# Editing a minibinder against an acyl-CoA thioesterase

The target was an acyl-CoA thioesterase from an Acidimicrobiia bacterium.

Target sequence: MTNTAPPDPHRTEIKVRFYELDPYDHLNHTIYVAYFETARIEFLESVGFGLGRLNEMGFRIVVSQIEVDFMAPVIHGDRVVVETAVVENRRASSRWHQRMYRDGEMVAELRLRAAITDVAGKPARFPEELRIALES

Starting binder: MSDEEFLRLFLEYQREFNAALDEAAREAEKYPGEAVRINVRARIEDGEVPVTVPIKVERPRRRR

This is the structural model for those sequences.
Amino acid sequence: MTNTAPPDPHRTEIKVRFYELDPYDHLNHTIYVAYFETARIEFLESVGFGLGRLNEMGFRIVVSQIEVDFMAPVIHGDRVVVETAVVENRRASSRWHQRMYRDGEMVAELRLRAAITDVAGKPARFPEELRIALES
Amino acid sequence: MSDEEFLRLFLEYQREFNAALDEAAREAEKYPGEAVRINVRARIEDGEVPVTVPIKVERPRRRR
């Protein structure tokens, strides 16, 4: 029985716009990544740690590894939903799992490792309150 | 650091990272009809963020 805790991942809805498409009339693969990033930023805001607050605390969140599966194309006019969950939370890094859906069909999936640095780019430990917030 | 400086640095890192992903994604388009996996890794050194991209186009395990 592998029933992860009742999954209630953070959900971010994004409407695909013309300027976000590549010249080939489909969502550029880098835009999938940007949508995943938007969803992570919104998750952080929802738990009280938006980019403005992190900047005030002297921290930057950086991605040190990313794996993305692209399964189906998305075109202008589509509406996608990104589900975001933190699946591992350590003192100096966290692992995130995100899934992107269009009308219930998964079109991309992302796993990444995030770390935190000070403003000079030196690795730092996550503040305890951020670590706790990431587990929500 | 000001909010503007923070965002500028963050965006420069993200642009370079995204450019590496874009290059890998364009290579992946050579395999139409297949689910494609991209893996990109960056590391932070000396206040810069060099992006090292092992472009890796793989058939993932079967979907469903």
């Amino acid at each position: 029985m592998t029933n992860t805790a009742p999954p209630d991942p953070h959900r971010t809805e994004i409407k695909v716009r013309f300027y976000e498409l590549d010249p080939y009339d489909h969502l550029n693969h880098t835009i999938y990544v940007a949508y995943f990033e938007t969803a992570r930023i919104e998750f952080l805001e929802s738990v009280g740690f938006g980019l403005g607050r992190l900047n005030e605390m002297g921290f930057r969140i950086v991605v040190s590894q990313i794996e993305v599966d692209f399964m189906a194309p998305v075109i202008h006019g589509d509406r996608v939903v990104v589900e975001t969950a933190v699946v591992e939370n350590r003192r100096a890094s966290s692992r995130w799992h995100q899934r992107m859906y269009r009308d219930g069909e998964m079109v991309a999936e992302l796993r990444l490792r995030a770390a935190i640095t000070d403003v000079a780019g030196k690795p730092a430990r996550f503040p305890e309150e951020l670590r706790i917030a990431l587990e929500s | 650091m000001s909010d503007e400086e923070f965002l500028r640095l963050f965006l420069e890192y993200q642009r370079e990272f995204n450019a590496a992903l874009d290059e890998a994604a364009r290579e992946a388009e050579k395999y139409p009809g297949e689910a494609v996996r991209i893996n990109v890794r960056a590391r932070i050194e000396d206040g810069e963020v060099p992006v090292t991209v092992p472009i890796k186009v793989e058939r993932p395990r079967r979907r469903r």

All structures and binding effects described here came from computation, not experiment.

## Round 1: Phe6Thr/Leu21Phe/Ile38Met

In the binder's helix, Phe6 had no steady contact, while Leu21 lay against target Val33 and Ile66. On the binder's strand, Ile38 touched target Phe70 and hydrogen-bonded to the Val68 backbone.

In terms of predicted binding, this was a step backward from the starting sequence. The variant could not be placed reliably on the target, leaving the cause unclear.

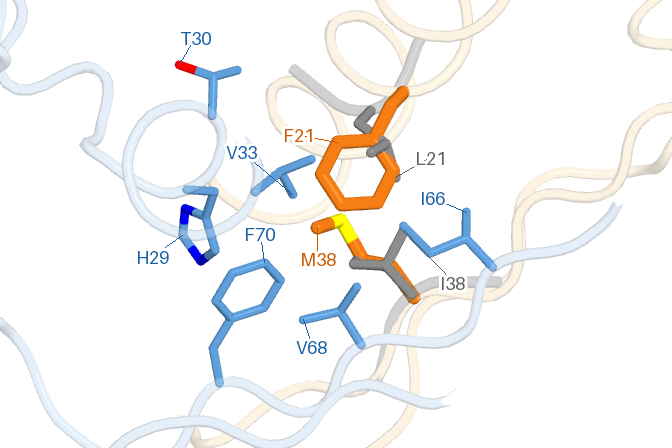
Leu21Phe and Ile38Met near target Val33, Ile66 and Phe70, with old side chains in gray, new ones in orange and target residues in blue. These views use one predicted model apiece and draw its polar contacts as dashes; some don't hold up in repeat predictions, and the text doesn't count them.

## Round 2: Leu21Ala/Ile38Trp/Asn39Gln

Binder Leu21 and Ile38 changed again, along with Asn39, which only grazed target Gln65, Ile66 and Glu67.

With these edits, the binder was predicted to bind more loosely, and no dependable pose emerged. Both rounds had resized the same hydrophobic residues, so a close fit there may have mattered, though neither was tested alone.

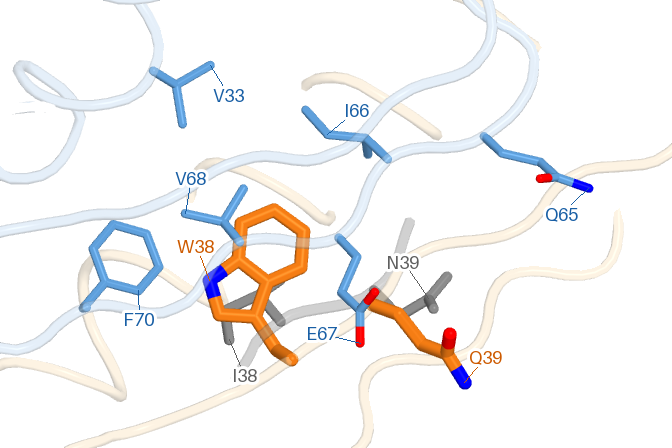
Ile38Trp and Asn39Gln beside target Gln65, Glu67, Val68 and Phe70.

## Round 3: Ala42Gly

Ala42, at the end of the binder's strand, shared a backbone hydrogen bond with target Ser64.

Against the starting baseline, Ala42Gly raised predicted affinity greatly, and the variant became the parent sequence. Glycine kept the bond. Elsewhere, binder Ala28 reached target Phe70, Glu29 hydrogen-bonded to the target's His29 backbone, and Asn39 to its Gln65. Losing the methyl group may have relieved crowding or freed the backbone, letting the binder settle.

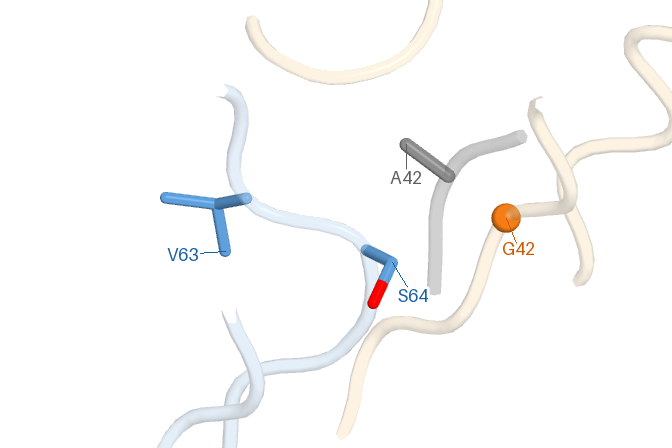
Ala42Gly next to target Val63 and Ser64.

## Round 4: Phe17Leu/Glu45Gln

Phe17, in the binder's helix, rested across the target strand from Val63 to Ile66. Glu45, in a loop, brushed target Pro123.

The binding outlook was strongly negative, with no credible complex predicted. Leucine cannot cover a strand as broadly as a flat ring, which made Phe17Leu the likelier cause.

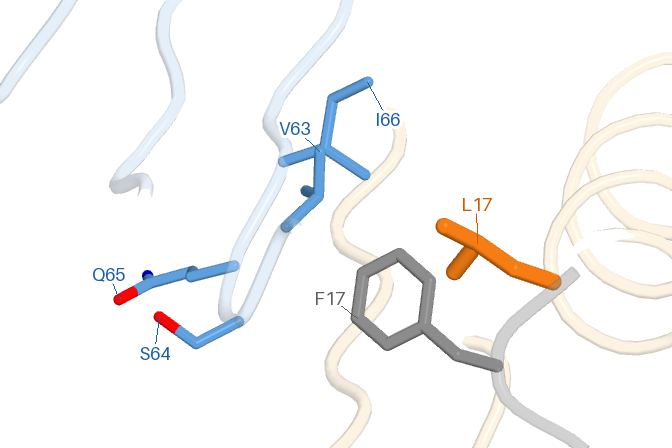
Phe17Leu over target Val63, Ser64, Gln65 and Ile66.

## Round 5: Phe17Tyr/Gly42Ser/Glu45Gln

These edits changed the binder's ring over target Val63 to Ile66, the glycine paired with target Ser64, and the glutamate near target Pro123.

For predicted binding, this was a long step back from the parent sequence, and the pose was uncertain. Tyrosine's hydroxyl might have been buried without a partner, or serine might have crowded position 42. Glu45Gln, shared with round 4, also remained a suspect.

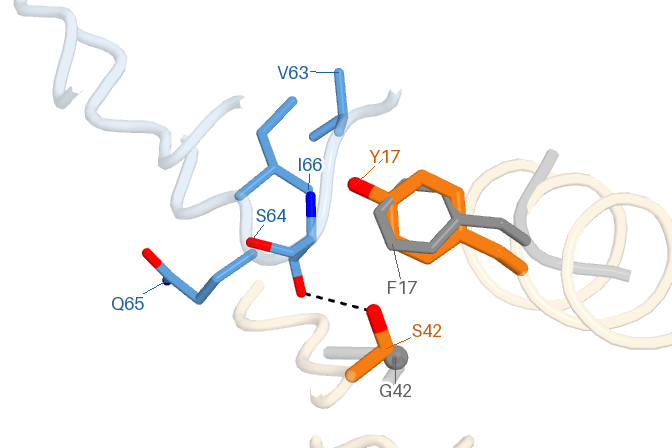
Phe17Tyr and Gly42Ser along target Val63 to Ile66.

## Round 6: Arg41Asp

Arg41, on the binder's strand, leaned against target Gln65.

Carrying Arg41Asp, the binder was expected to hold the target less tightly. Aspartate still touched Gln65, but binder Tyr13 lost its hydrogen bond to the target's Val63 backbone, and Ile44 left target Val62. The shorter, oppositely charged side chain may have shifted its neighbours.

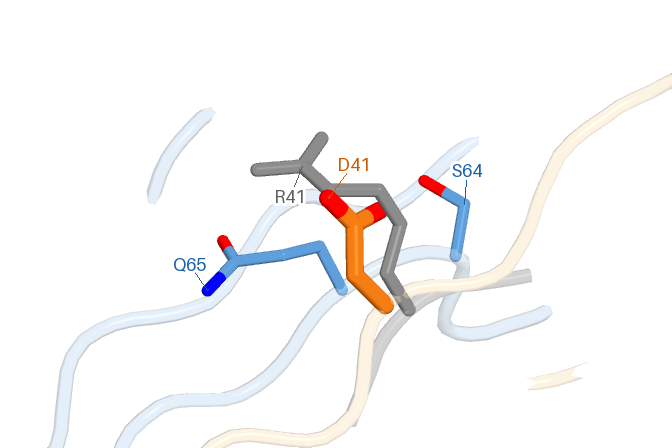
Arg41Asp beside target Ser64 and Gln65.

## Round 7: Phe10Leu/Leu21Ile/Ile44Glu

Binder Phe10 sat among target Arg60, Val62, Thr117 and Gly121. Leu21 met target Val33 and Ile66, and the loop residue Ile44 met target Val62 and Ala115.

Relative to the parent sequence, computed affinity fell sharply. Ile21 kept its partners, but Leu10 lost Arg60, and binder Ala28 lost target Phe70. Glu44 left its hydrophobic patch to hydrogen-bond with target Ser64, plausibly a poor trade for the buried nonpolar surface.

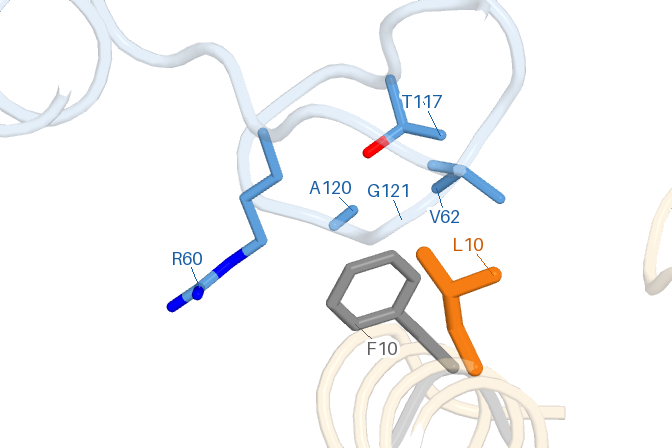
Phe10Leu among target Arg60, Val62, Thr117 and Gly121.

## Round 8: Phe17Leu/Pro32Glu/Val40Thr

Binder Phe17 covered target Val63 to Ile66, Pro32 lay in a loop without steady contacts, and Val40 was backbone-bonded to target Ile66.

The modelled outlook was very poor, and no trustworthy pose was found. Every variant replacing Phe17 had fared badly, suggesting that the ring mattered, although each carried other edits.

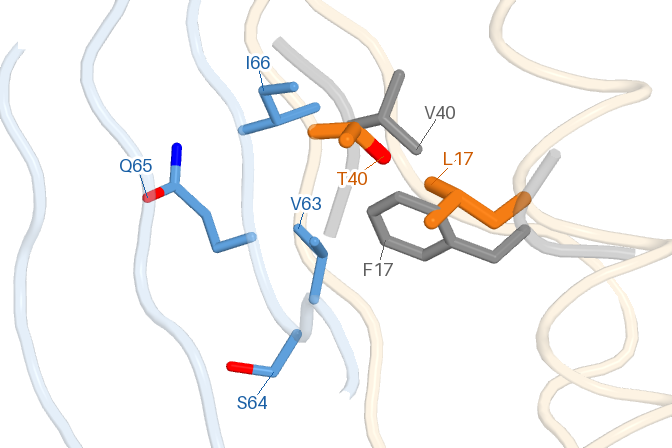
Phe17Leu and Val40Thr by target Val63 to Ile66, with the variant laid onto the parent sequence's pose.

## Round 9: Ala28Thr/Arg37Lys/Ile44Leu

Binder Ala28 touched target His29 and Phe70. Arg37 formed salt bridges with target Glu67 and Asp69, close to the like-charged Arg111, while Ile44 touched target Val62 and Ala115.

In predicted binding, the variant fell behind the parent sequence. Lys37 preserved the salt bridges. Thr28 hydrogen-bonded to His29 but lost Phe70, Leu44 merely skimmed target Gly121, and binder Glu29 no longer rested against His29. Lost packing seemed the likeliest cost.

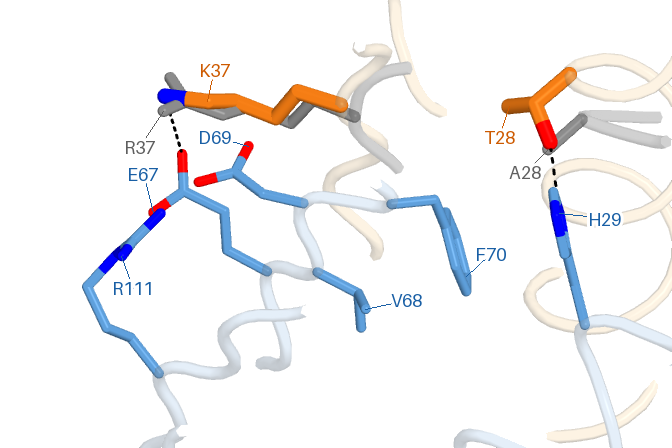
Ala28Thr and Arg37Lys near target His29, Glu67, Asp69 and Phe70.

## Round 10: Phe6Trp/Leu7Arg/Arg41Asp

Early in the binder's helix, Phe6 now touched target Lys122, and Leu7 lay against target Ala120, sharing a backbone hydrogen bond. Arg41 touched target Gln65.

With these edits adopted, the binder was predicted to bind more tightly, making it the new parent sequence. Trp6 extended to target Pro123, Arg7 kept the backbone bond despite nearing target Arg60's positive charge, and Asp41 added a salt bridge with target Arg113. Binder Ile44 lost target Val62.

Since Arg41Asp alone had been unfavorable, the helix edits probably contributed, perhaps through tryptophan's broader ring.

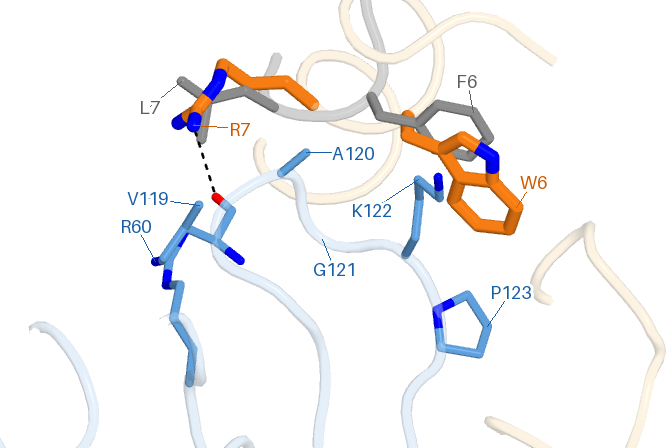
Phe6Trp and Leu7Arg near target Arg60, Ala120, Lys122 and Pro123.

## Round 11: Asp3Met

Asp3, near the binder's N-terminus, touched target Ala120 and formed a salt bridge with Lys122.

Asp3Met left predicted affinity about at baseline and was not kept. Methionine retained Ala120 but lost the salt bridge, which may have been worth little at an edge where water competes for charges.

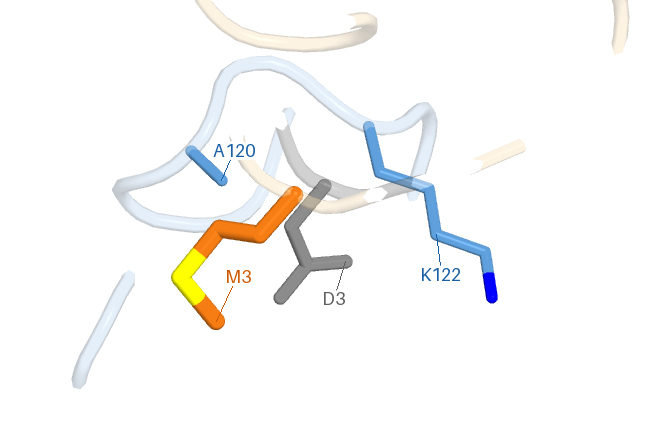
Asp3Met beside target Ala120 and Lys122.

## Round 12: Ala28Pro

Ala28, late in the binder's helix, nestled against target His29 and Phe70.

The computed outlook for Ala28Pro was strongly negative, with no reliable pose. Proline lacks the amide hydrogen that a helix needs, so it probably distorted this stretch.

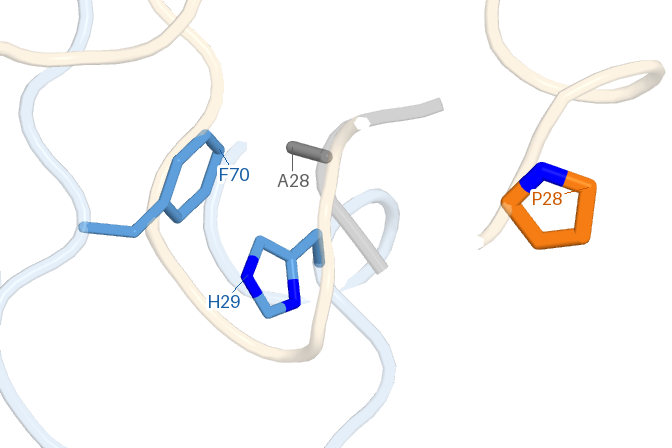
Ala28Pro near target His29 and Phe70, with the variant overlaid on the parent sequence's pose.

## Round 13: Phe10Met/Glu12Leu/Asn39Leu

Binder Phe10 touched target Val62 and Gly121, Glu12 had no steady partner, and Asn39 lightly brushed target Gln65 to Glu67.

For predicted binding, this was neither a gain nor a loss, and the parent sequence stayed. Met10 kept its partners, Leu12 found none, and Leu39 settled against Gln65 and Glu67. Binder Trp6 and Arg7 gained packing with target Gly121 and Ala120, respectively. These contacts did not explain the flat result.

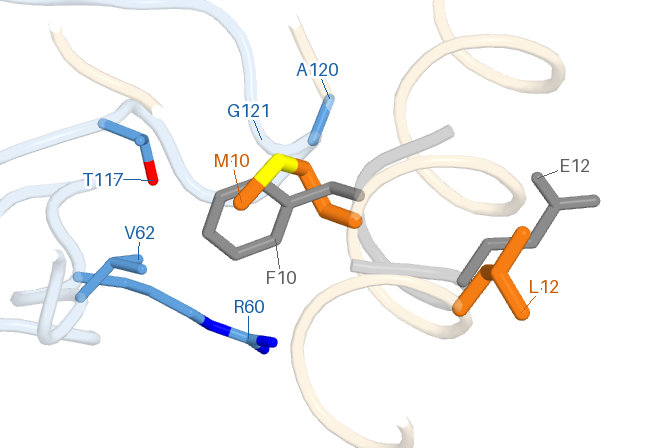
Phe10Met and Glu12Leu, with target Arg60, Val62, Thr117 and Gly121.

## Round 14: Phe10Met/Ala25Leu/Arg61Ile

Binder Phe10 lay against target Val62 and Gly121, and the helix residue Ala25 against target His29 and Thr30. Arg61, in the binder's tail, had no steady contact.

The resulting binder was expected to grip more tightly and became the parent sequence. Leu25 reached further, adding target Val33 and Phe70, while binder Leu21 lost Val33 and Ile66, and Ala28 lost Phe70. Met10 kept only Gly121, Ile61 had no steady partner, and Arg7 gained contact with target Ala120. Leucine filling a hydrophobic hollow was a plausible explanation, though it was not tested alone.

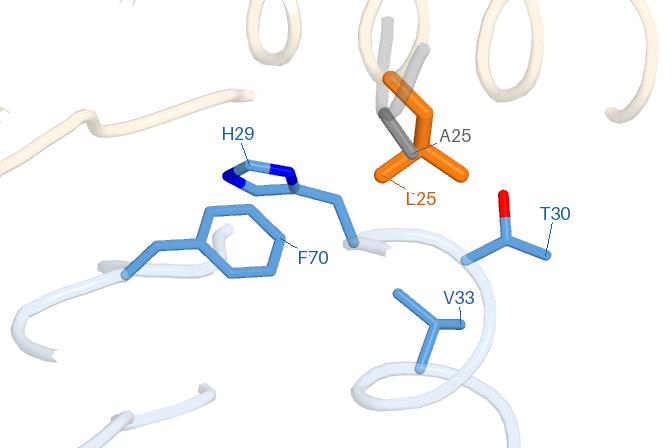
Ala25Leu among target His29, Thr30, Val33 and Phe70.

## Round 15: Tyr13Phe/Val36Lys

Tyr13, in the binder's helix, hydrogen-bonded to the target's Val63 backbone. Val36, on the strand, was backbone-paired with target Phe70.

Modelled affinity stayed near that of the parent sequence, which was retained. Phe13 lost the hydrogen bond but lay against target Val62 and Ser64. Lys36 kept the pairing, leaned on Phe70 and hydrogen-bonded to target His29. Gains and losses may have cancelled.

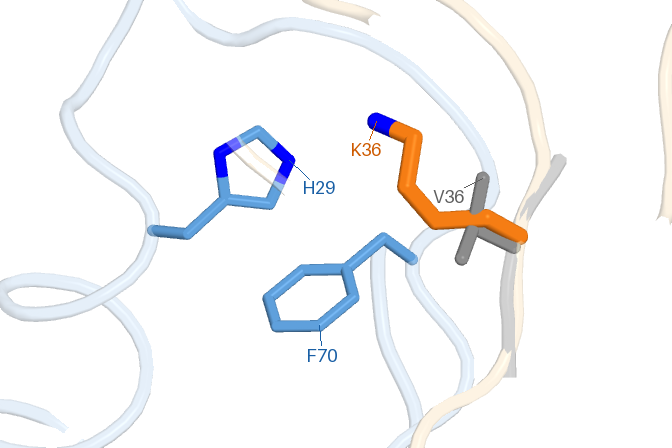
Val36Lys beside target His29 and Phe70.

## Round 16: Trp6Phe/Tyr13Trp/Val40Phe

Binder Trp6 covered target Ala120, Lys122 and Pro123. Tyr13 and Val40 hydrogen-bonded to the backbones of target Val63 and Ile66, respectively.

The predicted outlook was much worse, and the binder's placement was doubtful. Phenylalanine had already been accommodated at position 6, so crowding by the larger rings at 13 and 40 seemed more likely.

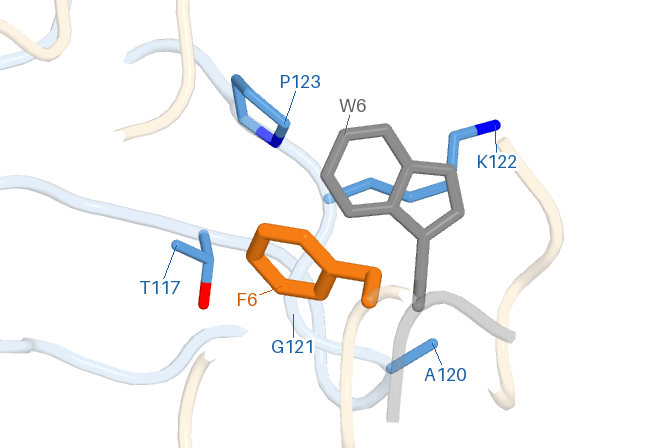
Trp6Phe near target Ala120, Lys122 and Pro123, with the variant superposed on the parent sequence's pose.

## Round 17: Tyr13Leu

This edit changed only the binder tyrosine that bonded to the target's Val63 backbone.

In predicted binding, Tyr13Leu was a step down. Leucine made no steady contact, and binder Asn39 touching target Glu67 and Asp41 pairing with target Arg113 did not compensate. Together with round 15, this suggested that position 13 needed the reach of a phenyl ring, with or without its hydroxyl.

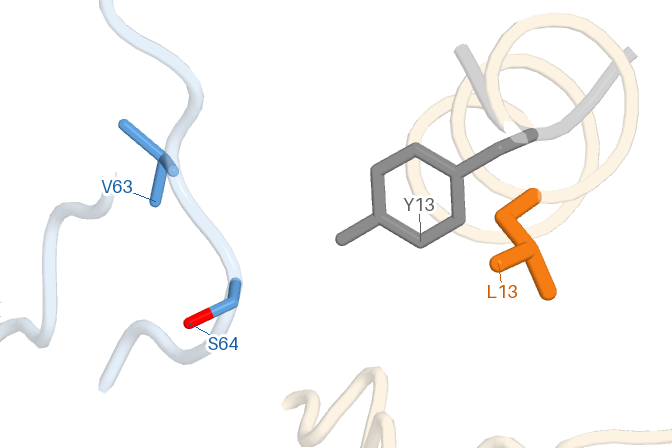
Tyr13Leu near target Val63 and Ser64.

## Round 18: Asn39Leu/Val53Gly

Binder Asn39 hydrogen-bonded to target Gln65, while Val53, in a loop, had no steady contact.

With both edits, the binder was predicted to bind more tightly, and they were kept. Leu39 lay against target Gln65 and Glu67, whose side-chain stems offer nonpolar surface, and Gly53 had no steady partner. Binder Val40 gained packing with target Ile66 and Glu29 with target Asn28, though Asp3 neared the like-charged target Asp118. Asn39Leu had also been part of a neutral variant, so context or Val53Gly may have mattered.

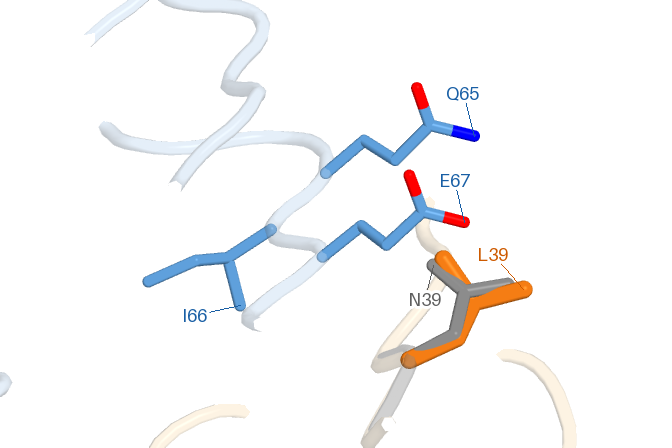
Asn39Leu over target Gln65, Ile66 and Glu67.

## The final design

The best design came from round 18 and carried Phe6Trp/Leu7Arg/Phe10Met/Ala25Leu/Asn39Leu/Arg41Asp/Ala42Gly/Val53Gly/Arg61Ile. It had a confidently modelled interface and was predicted to bind far better than the starting binder.

Final sequence: MSDEEWRRLMLEYQREFNAALDEALREAEKYPGEAVRILVDGRIEDGEVPVTGPIKVERPIRRR

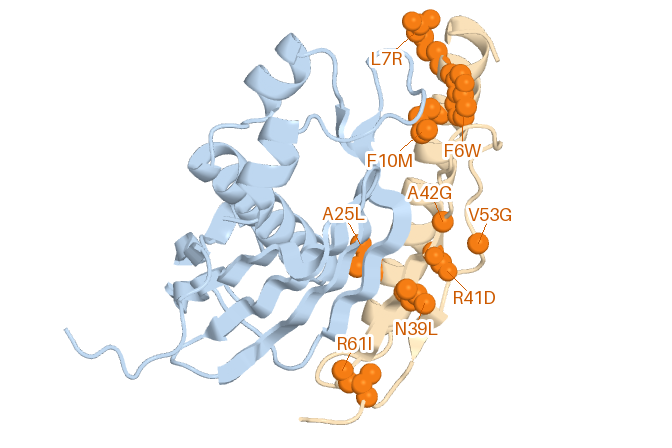
The final complex, with the target in pale blue, the binder in pale orange and side chains that differ from the start as orange spheres.

## What this target wants

The predictions favored a binder strand running along the target's Ser64 to Phe70, with backbone hydrogen bonds from positions 36, 38, 40 and 42. Glycine at 42 gave the clearest single-edit gain. The favored strand also had a positive charge at 37 facing target Glu67 and Asp69, leucine at 39, and isoleucine just beyond it at 44, near target Val62 and Ala115.

On the binder's helix, they favored phenylalanine at 17 over the target strand, tyrosine or phenylalanine at 13, leucine at 25 against target Val33 and Phe70, and alanine at 28. Tryptophan at 6 and methionine at 10 covered the target's Gly121 to Pro123 loop. Many of these preferences came from combined edits and remained tentative.

The predictions argued against proline at 28, leucine at 13 and Arg41Asp on its own. With less certainty, they also discouraged replacing Phe17 or Ile44, and adding bulk at 38 or 40.